Mutating a minibinder against a Staphylococcus aureus regulator

The target is a SarA/Rot family transcriptional regulator from Staphylococcus aureus.

Target sequence: MNDLKSKSNIKLMKRVLTTYELRKYLKKYFCLTLDNYLVLAYLDVFKNDEGKYFMRDIISYIGIDQSRIVKSVKELSKKGYLNKCRDPHCKCQYKNVHK

Starting binder, 94 residues: GEEDEEDEEEDEAFFWFMREFFRLMFRLFKRRNGGSPKVQKAFEKALRKLRAFEEEEDEDDGEDDALRLFRDFMKHVFREIEREEERERRRKRQ

The predicted pose of the binder on its target:
Amino acid sequence: MNDLKSKSNIKLMKRVLTTYELRKYLKKYFCLTLDNYLVLAYLDVFKNDEGKYFMRDIISYIGIDQSRIVKSVKELSKKGYLNKCRDPHCKCQYKNVHK
Amino acid sequence: GEEDEEDEEEDEAFFWFMREFFRLMFRLFKRRNGGSPKVQKAFEKALRKLRAFEEEEDEDDGEDDALRLFRDFMKHVFREIEREEERERRRKRQ
């Protein structure tokens, strides 16, 4: 019983270390940042029929600094994972990564 | 008990995260390399194993096994990318 705090802390530490390792593999093999991954994961989780996403919704849900999300969307667009909408009121248009 | 239920919910969420991370990486690989049959089979095998870990609910070893599976997969992907780059260098010399 006295070991419950230690076991919980070890489990948490292993999960945090696992997250750092996943970040390393993202960068090494795909040249993606964790911010890039969060945006891509958002597009997967909130996939819709129109394939259109608003920047404000992505920022609001992920909850990290706006400039980081904007930078990440720009990087992903340059890499071809999503296209920007030409309409000034639509900042993101998601392209399906798989047909 | 209640401790067991909270641990199971956290473990289910972590395995779900690992599975979704694997799925996204598989999509990115297919997009980049056109879906090598060997790598595609390795991804499908990894997803089956990850799903089996979730069903067994083995808290002691499941997370380490899932991370090890991911490491093994990333080694295979990296090896295939290097092989393709080497083939392209040989073709350019001809």

Every structure and outcome here comes from computation, and none from a laboratory measurement.

Step 1. F78G/E84Y changes the third helix of the starting binder, our first incumbent, whose placement is too uncertain to assign contacts. Is this a predicted gain, a loss or neutral for binding?

Result: A gain, and the variant becomes the incumbent. Gly78 grazes target Tyr25 and Tyr29, while Tyr84 has no lasting partner. Removing the ring at 78 may let the helix settle, though neither mutation is tested alone.

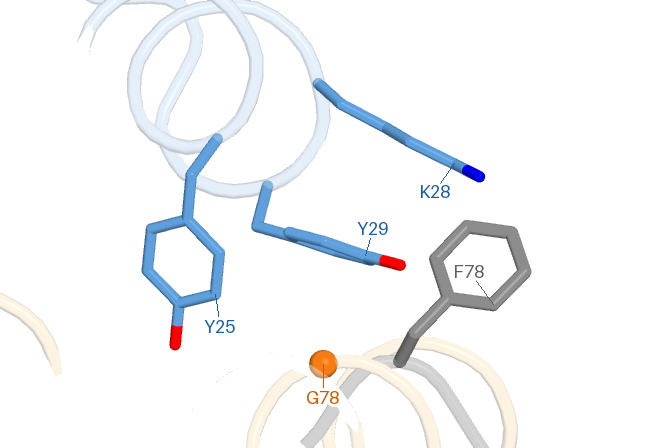
F78G beside target Tyr25, Lys28 and Tyr29, with the old side chain gray, the new orange and target residues blue. These views use one predicted model apiece and draw its polar contacts as dashes; the discussion ignores those that don't recur across predictions.

Step 2. F21Y/M74Y replaces Phe21, which lies in the first helix against target Leu22, Tyr25, Leu26 and Tyr37, and Met74, which meets target Tyr25. Is the variant predicted to outperform the incumbent?

Result: No, it falls far short and cannot be placed reliably. This largely nonpolar patch may lack room for extra bulk or a buried hydroxyl.

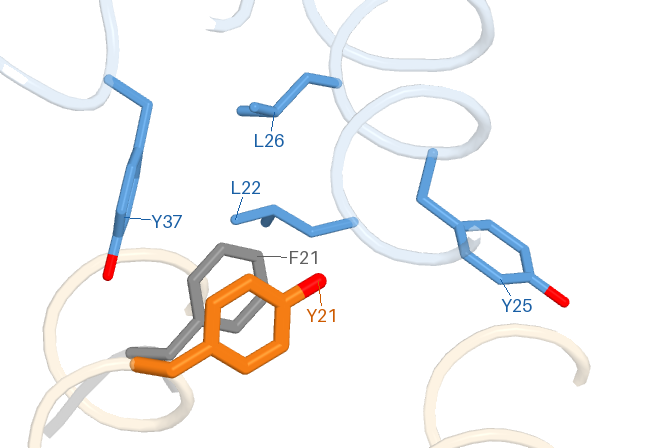
F21Y with target Leu22, Tyr25, Leu26 and Tyr37.

Step 3. F14H/L67E replaces Phe14, touching target Arg15 and Thr18, and Leu67, touching target Lys14 and Thr18. Which way does predicted binding move?

Result: It hardly moves, so the incumbent stays. His14 retains Arg15, and Glu67 hydrogen-bonds to Thr18. The new bond may offset the lost packing.

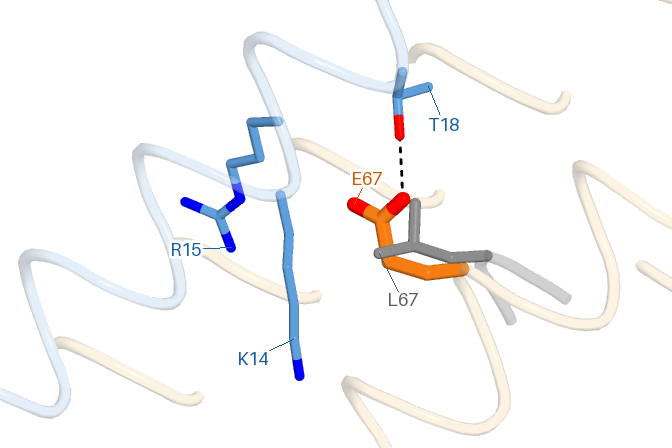
L67E with target Lys14, Arg15 and Thr18.

Step 4. D7A/D11S removes two acids from the first helix. Asp7 brushes target Lys11, and Asp11 forms salt bridges with target Lys11 and Arg15. Is predicted binding lower or higher?

Result: Higher, and both mutations are kept. Neither new residue holds a contact. Binder Trp16 and Glu20 now reach target Val45, and Glu20 also meets Asp44, while Phe17 and Phe21 give up some packing. The helix may sit better without those bridges, but the contacts leave the cause unclear.

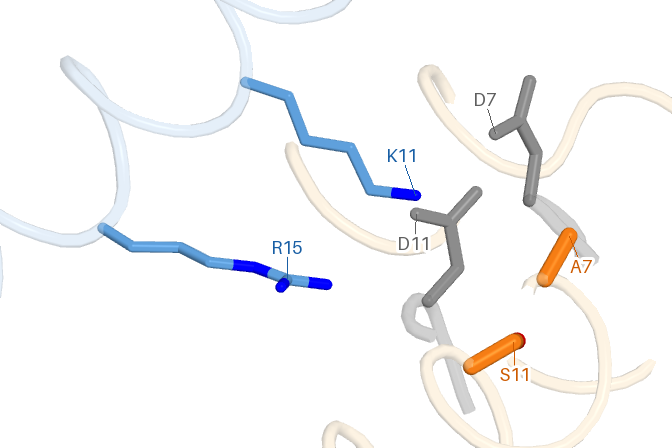
D7A/D11S with target Lys11 and Arg15.

Step 5. E10D/L24V shortens Glu10, which has no regular partner, and Leu24, which rests on target Tyr37, Leu40 and Ala41. Gain, loss or neutral in the prediction?

Result: A loss. Asp10 only skims target Lys11 and Arg15, and Val24 keeps Tyr37 and Ala41 but loses Leu40. With contacts also changing elsewhere, neither mutation can be singled out.

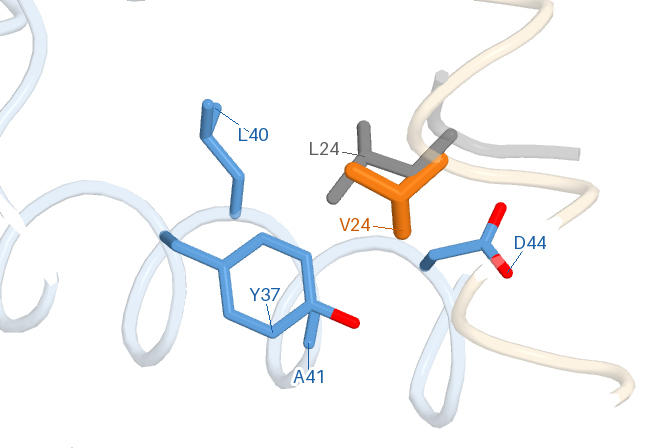
L24V with target Tyr37, Leu40, Ala41 and Asp44.

Step 6. W16E/F70L replaces Trp16, against target Val45, and Phe70, against target Leu22. Is the variant expected to beat the incumbent?

Result: No, it does worse. Neither replacement keeps hold of the target, and binder Leu67 leaves target Lys14. The large rings probably reach nonpolar surface that the smaller side chains miss.

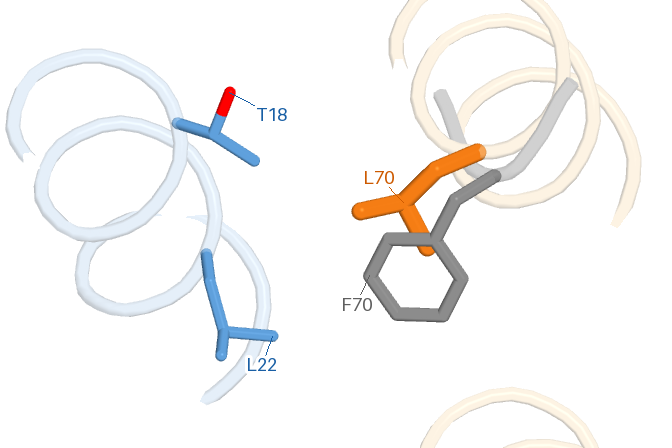
F70L with target Thr18 and Leu22.

Step 7. R32V/E63D replaces Arg32, which hydrogen-bonds to the backbone of target Tyr29 and leans on Phe30, and Glu63, which bridges target Lys11 and Arg15. In which direction does modelled binding go?

Result: Steeply downward. Val32 merely grazes target Tyr81, and Asp63 keeps only Arg15. Valine cannot supply arginine's side-chain hydrogen bond, and aspartate seems too short to span both positive charges.

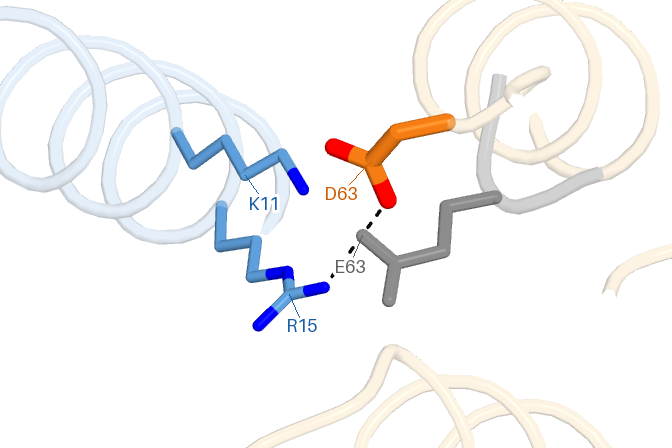
E63D with target Lys11 and Arg15, the old binder superimposed on the new pose.

Step 8. W16L/I81Y changes Trp16, on target Val45, and Ile81, which lies against target Tyr29 and Phe30. Does expected binding end up lower or higher?

Result: Much lower, with no dependable placement. Leucine may fall short of Val45, or tyrosine may crowd the two target rings.

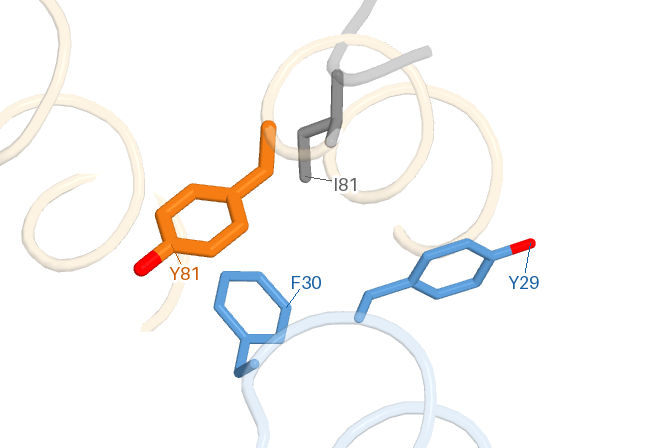
I81Y with target Tyr29 and Phe30.

Step 9. F14G/D64E strips the ring from Phe14, which touches target Arg15, and lengthens Asp64, which touches and forms a salt bridge with target Lys14. Is the predicted effect a gain, a loss or neutral?

Result: A loss. Glu64 preserves both interactions, but Gly14 has none. The binder shifts, pulling its Trp16 and Glu20 off target Val45. Glycine offers no side chain and tends to loosen helices, making it the likelier cause.

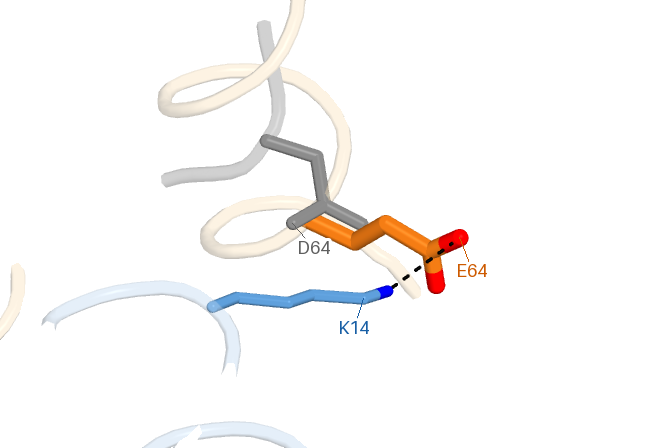
D64E with target Lys14.

Step 10. E63D/V77I shortens Glu63, the partner of target Lys11 and Arg15, and enlarges Val77, which just reaches target Phe30. Does the variant surpass the incumbent in the model?

Result: No, it underperforms. Ile77 finds no stable contact, and Asp63 again loses Lys11. Two setbacks with the same missing bridge suggest that glutamate's length matters.

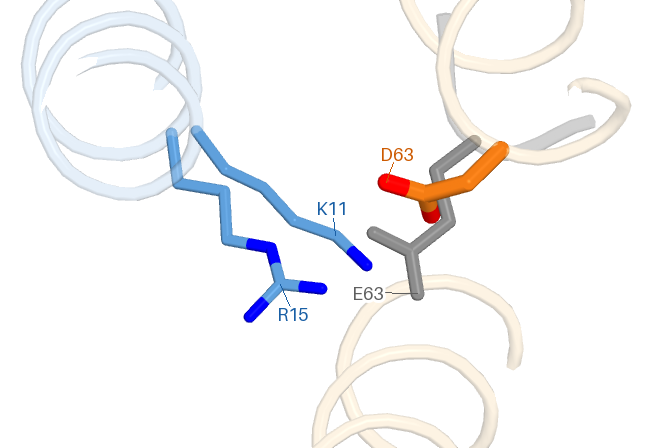
E63D with target Lys11 and Arg15.

Step 11. R27D/L28W alters neighbours on the first helix. Arg27 pairs with target Asp44, close to the like charges of Lys47 and Lys99. Leu28 nestles among target Phe30, Leu32, Tyr37 and Tyr81. Which way does computed binding shift?

Result: Far downward, and the complex becomes uncertain. Asp27 would probably repel Asp44, and tryptophan may overfill the leucine's pocket.

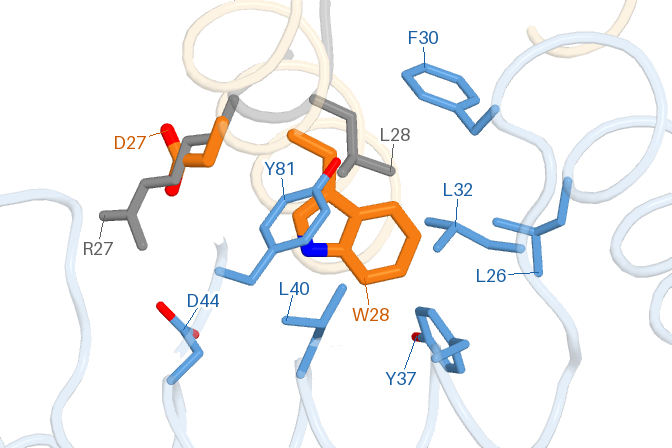
R27D/L28W with target Phe30, Leu32, Tyr37, Asp44 and Tyr81.

Step 12. R31V/R32M replaces two arginines. Arg31 hydrogen-bonds to target His98 and the backbone of Lys79, and lies along Tyr81 and His98. Arg32 bonds to the target's Tyr29 backbone and touches Phe30. Is predicted binding weaker or stronger?

Result: Much weaker, without a trustworthy pose. Neither new side chain can donate a hydrogen bond, so this part of the helix likely loses its anchors.

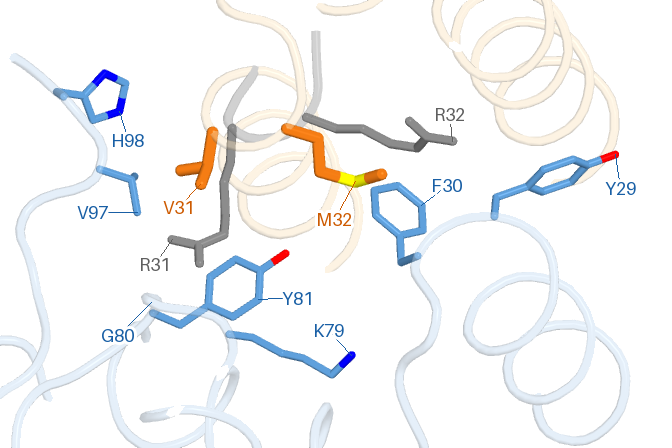
R31V/R32M with target Tyr29, Phe30, Lys79, Tyr81 and His98.

Step 13. F14Y/L24V adds a hydroxyl to Phe14, on target Arg15, and trims Leu24, on target Tyr37, Leu40 and Ala41. Does the model show a gain, a loss or neither?

Result: A large gain, giving a new incumbent. Tyr14 touches Arg15 and target Thr18, hydrogen-bonding to the latter, and Val24 keeps all three partners. Binder Glu10 also gains a salt bridge to Arg15. Since L24V was part of a loss in step 5, the tyrosine is the more plausible driver, though it is not isolated.

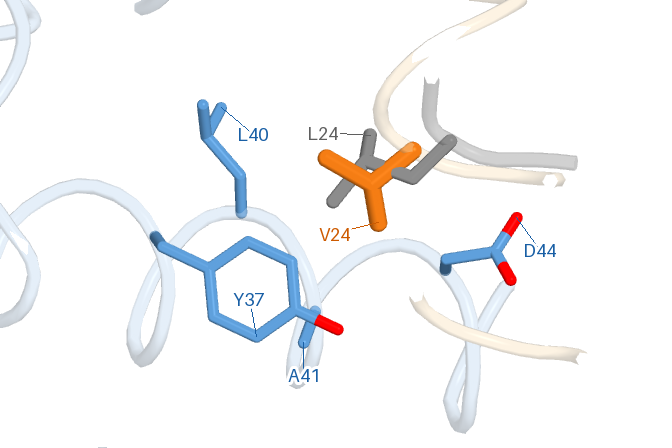
L24V with target Tyr37, Leu40, Ala41 and Asp44.

Step 14. L28F/D64L replaces Leu28, among target Phe30, Leu32 and Tyr81, and Asp64, paired with target Lys14. Is the variant predicted to do better than the incumbent?

Result: No, it does far worse. The binder moves, and Phe28 trades Phe30 and Leu32 for target Leu40 and Leu43. Leu64 only brushes Lys14, and binder Arg31 loses its bond to the target's Lys79 backbone. An ill-fitting ring and the missing salt bridge could both contribute.

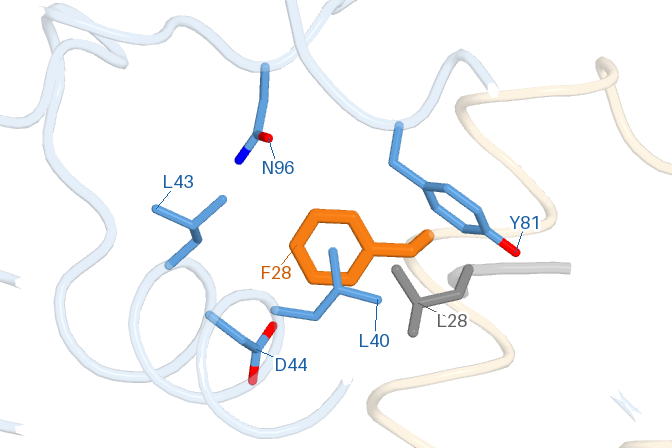
L28F with target Leu40, Leu43 and Tyr81, the old binder superimposed on the new pose.

Step 15. E20D/R71E changes Glu20, which touches target Val45 near the like charge of Asp44, and Arg71, which forms a salt bridge with target Glu21. What direction does predicted binding take?

Result: Sharply downward, and no reliable pose emerges. Glu71 would turn attraction into repulsion, while Asp20 might lose Val45 without relieving the charge conflict.

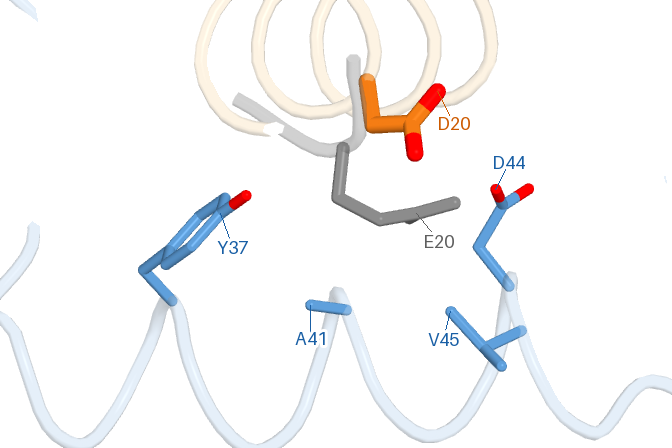
E20D with target Tyr37, Ala41, Asp44 and Val45.

Step 16. F21A/R27K replaces Phe21, which touches target Leu22 and Tyr37 and hydrogen-bonds to Tyr37 through its own backbone, and Arg27, now against target His98. Is modelled binding lower or higher?

Result: Higher, and the variant takes over as incumbent. Ala21 keeps the backbone bond, and Lys27 forms a salt bridge with target Asp44, despite nearby Lys47. Binder Met18 gains target Thr18. The bridge may help, as may less bulk at 21, which would fit step 2.

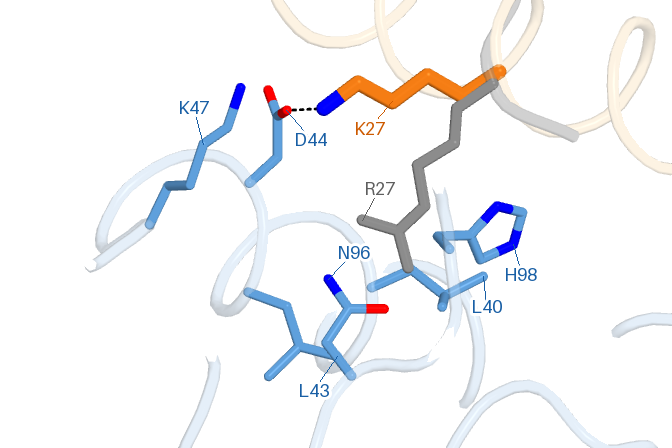
R27K with target Asp44, Lys47 and His98.

Step 17. Y14W/L28M replaces Tyr14, which lies on target Arg15 and Thr18 and hydrogen-bonds to Thr18, and Leu28, surrounded by target Phe30, Leu32, Leu40 and Tyr81. Is the prediction a gain, a loss or neutral?

Result: A loss. Met28 keeps the same neighbours, but Trp14 retains only Arg15. Losing the hydroxyl's bond to Thr18 is the likeliest explanation.

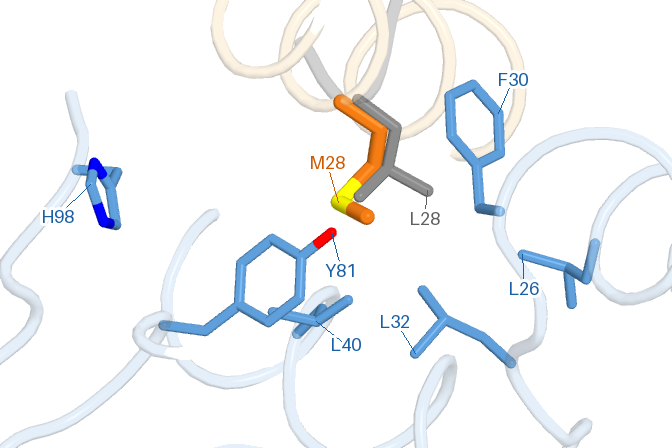
L28M with target Phe30, Leu32, Leu40 and Tyr81.

The best design is the step 16 variant, D7A/D11S/F14Y/F21A/L24V/R27K/F78G/E84Y. It has a confidently modelled interface and is predicted to bind far better than the start.

Final binder: GEEDEEAEEESEAYFWFMREAFRVMFKLFKRRNGGSPKVQKAFEKALRKLRAFEEEEDEDDGEDDALRLFRDFMKHVGREIERYEERERRRKRQ

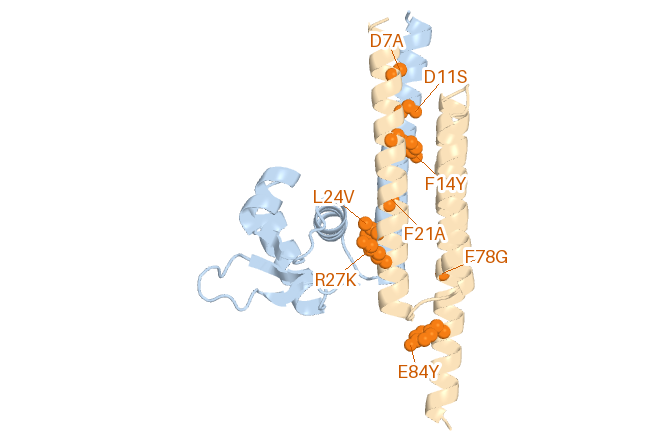
The final complex, with the target pale blue, the binder pale orange and side chains that differ from the start as orange spheres.

What does this target want? The predictions favor nonpolar packing from two helices, edged by well-placed polar groups, although paired mutations make each individual preference an inference. On the binder's first helix, they favor tyrosine at 14 to bond with target Thr18, tryptophan at 16 to reach Val45, and leucine at 28 for the pocket around Phe30 and Tyr81. Small residues fit at 21 and 24 beside target Tyr37, and Met25 covers target Leu22, Tyr25 and Leu26. On the third helix, Phe70, Met74 and Ile81 line target Leu22, Tyr25 and Tyr29, with glycine at 78 alongside.

Around this core, the predictions favor glutamate at binder 63 for target Lys11 and Arg15, aspartate at 64 for Lys14, lysine at 27 for Asp44 and arginine at 71 for Glu21. Arginines at 31 and 32 bond to the target backbone at Lys79, Gly80 and Tyr29. Not every salt bridge is needed, as binder position 11 shows. The predictions argue against aromatic rings at binder 28, tyrosines at 21, 74 or 81, charge reversals at 27 and 71, shortening Glu63, and nonpolar replacements for Arg31 and Arg32.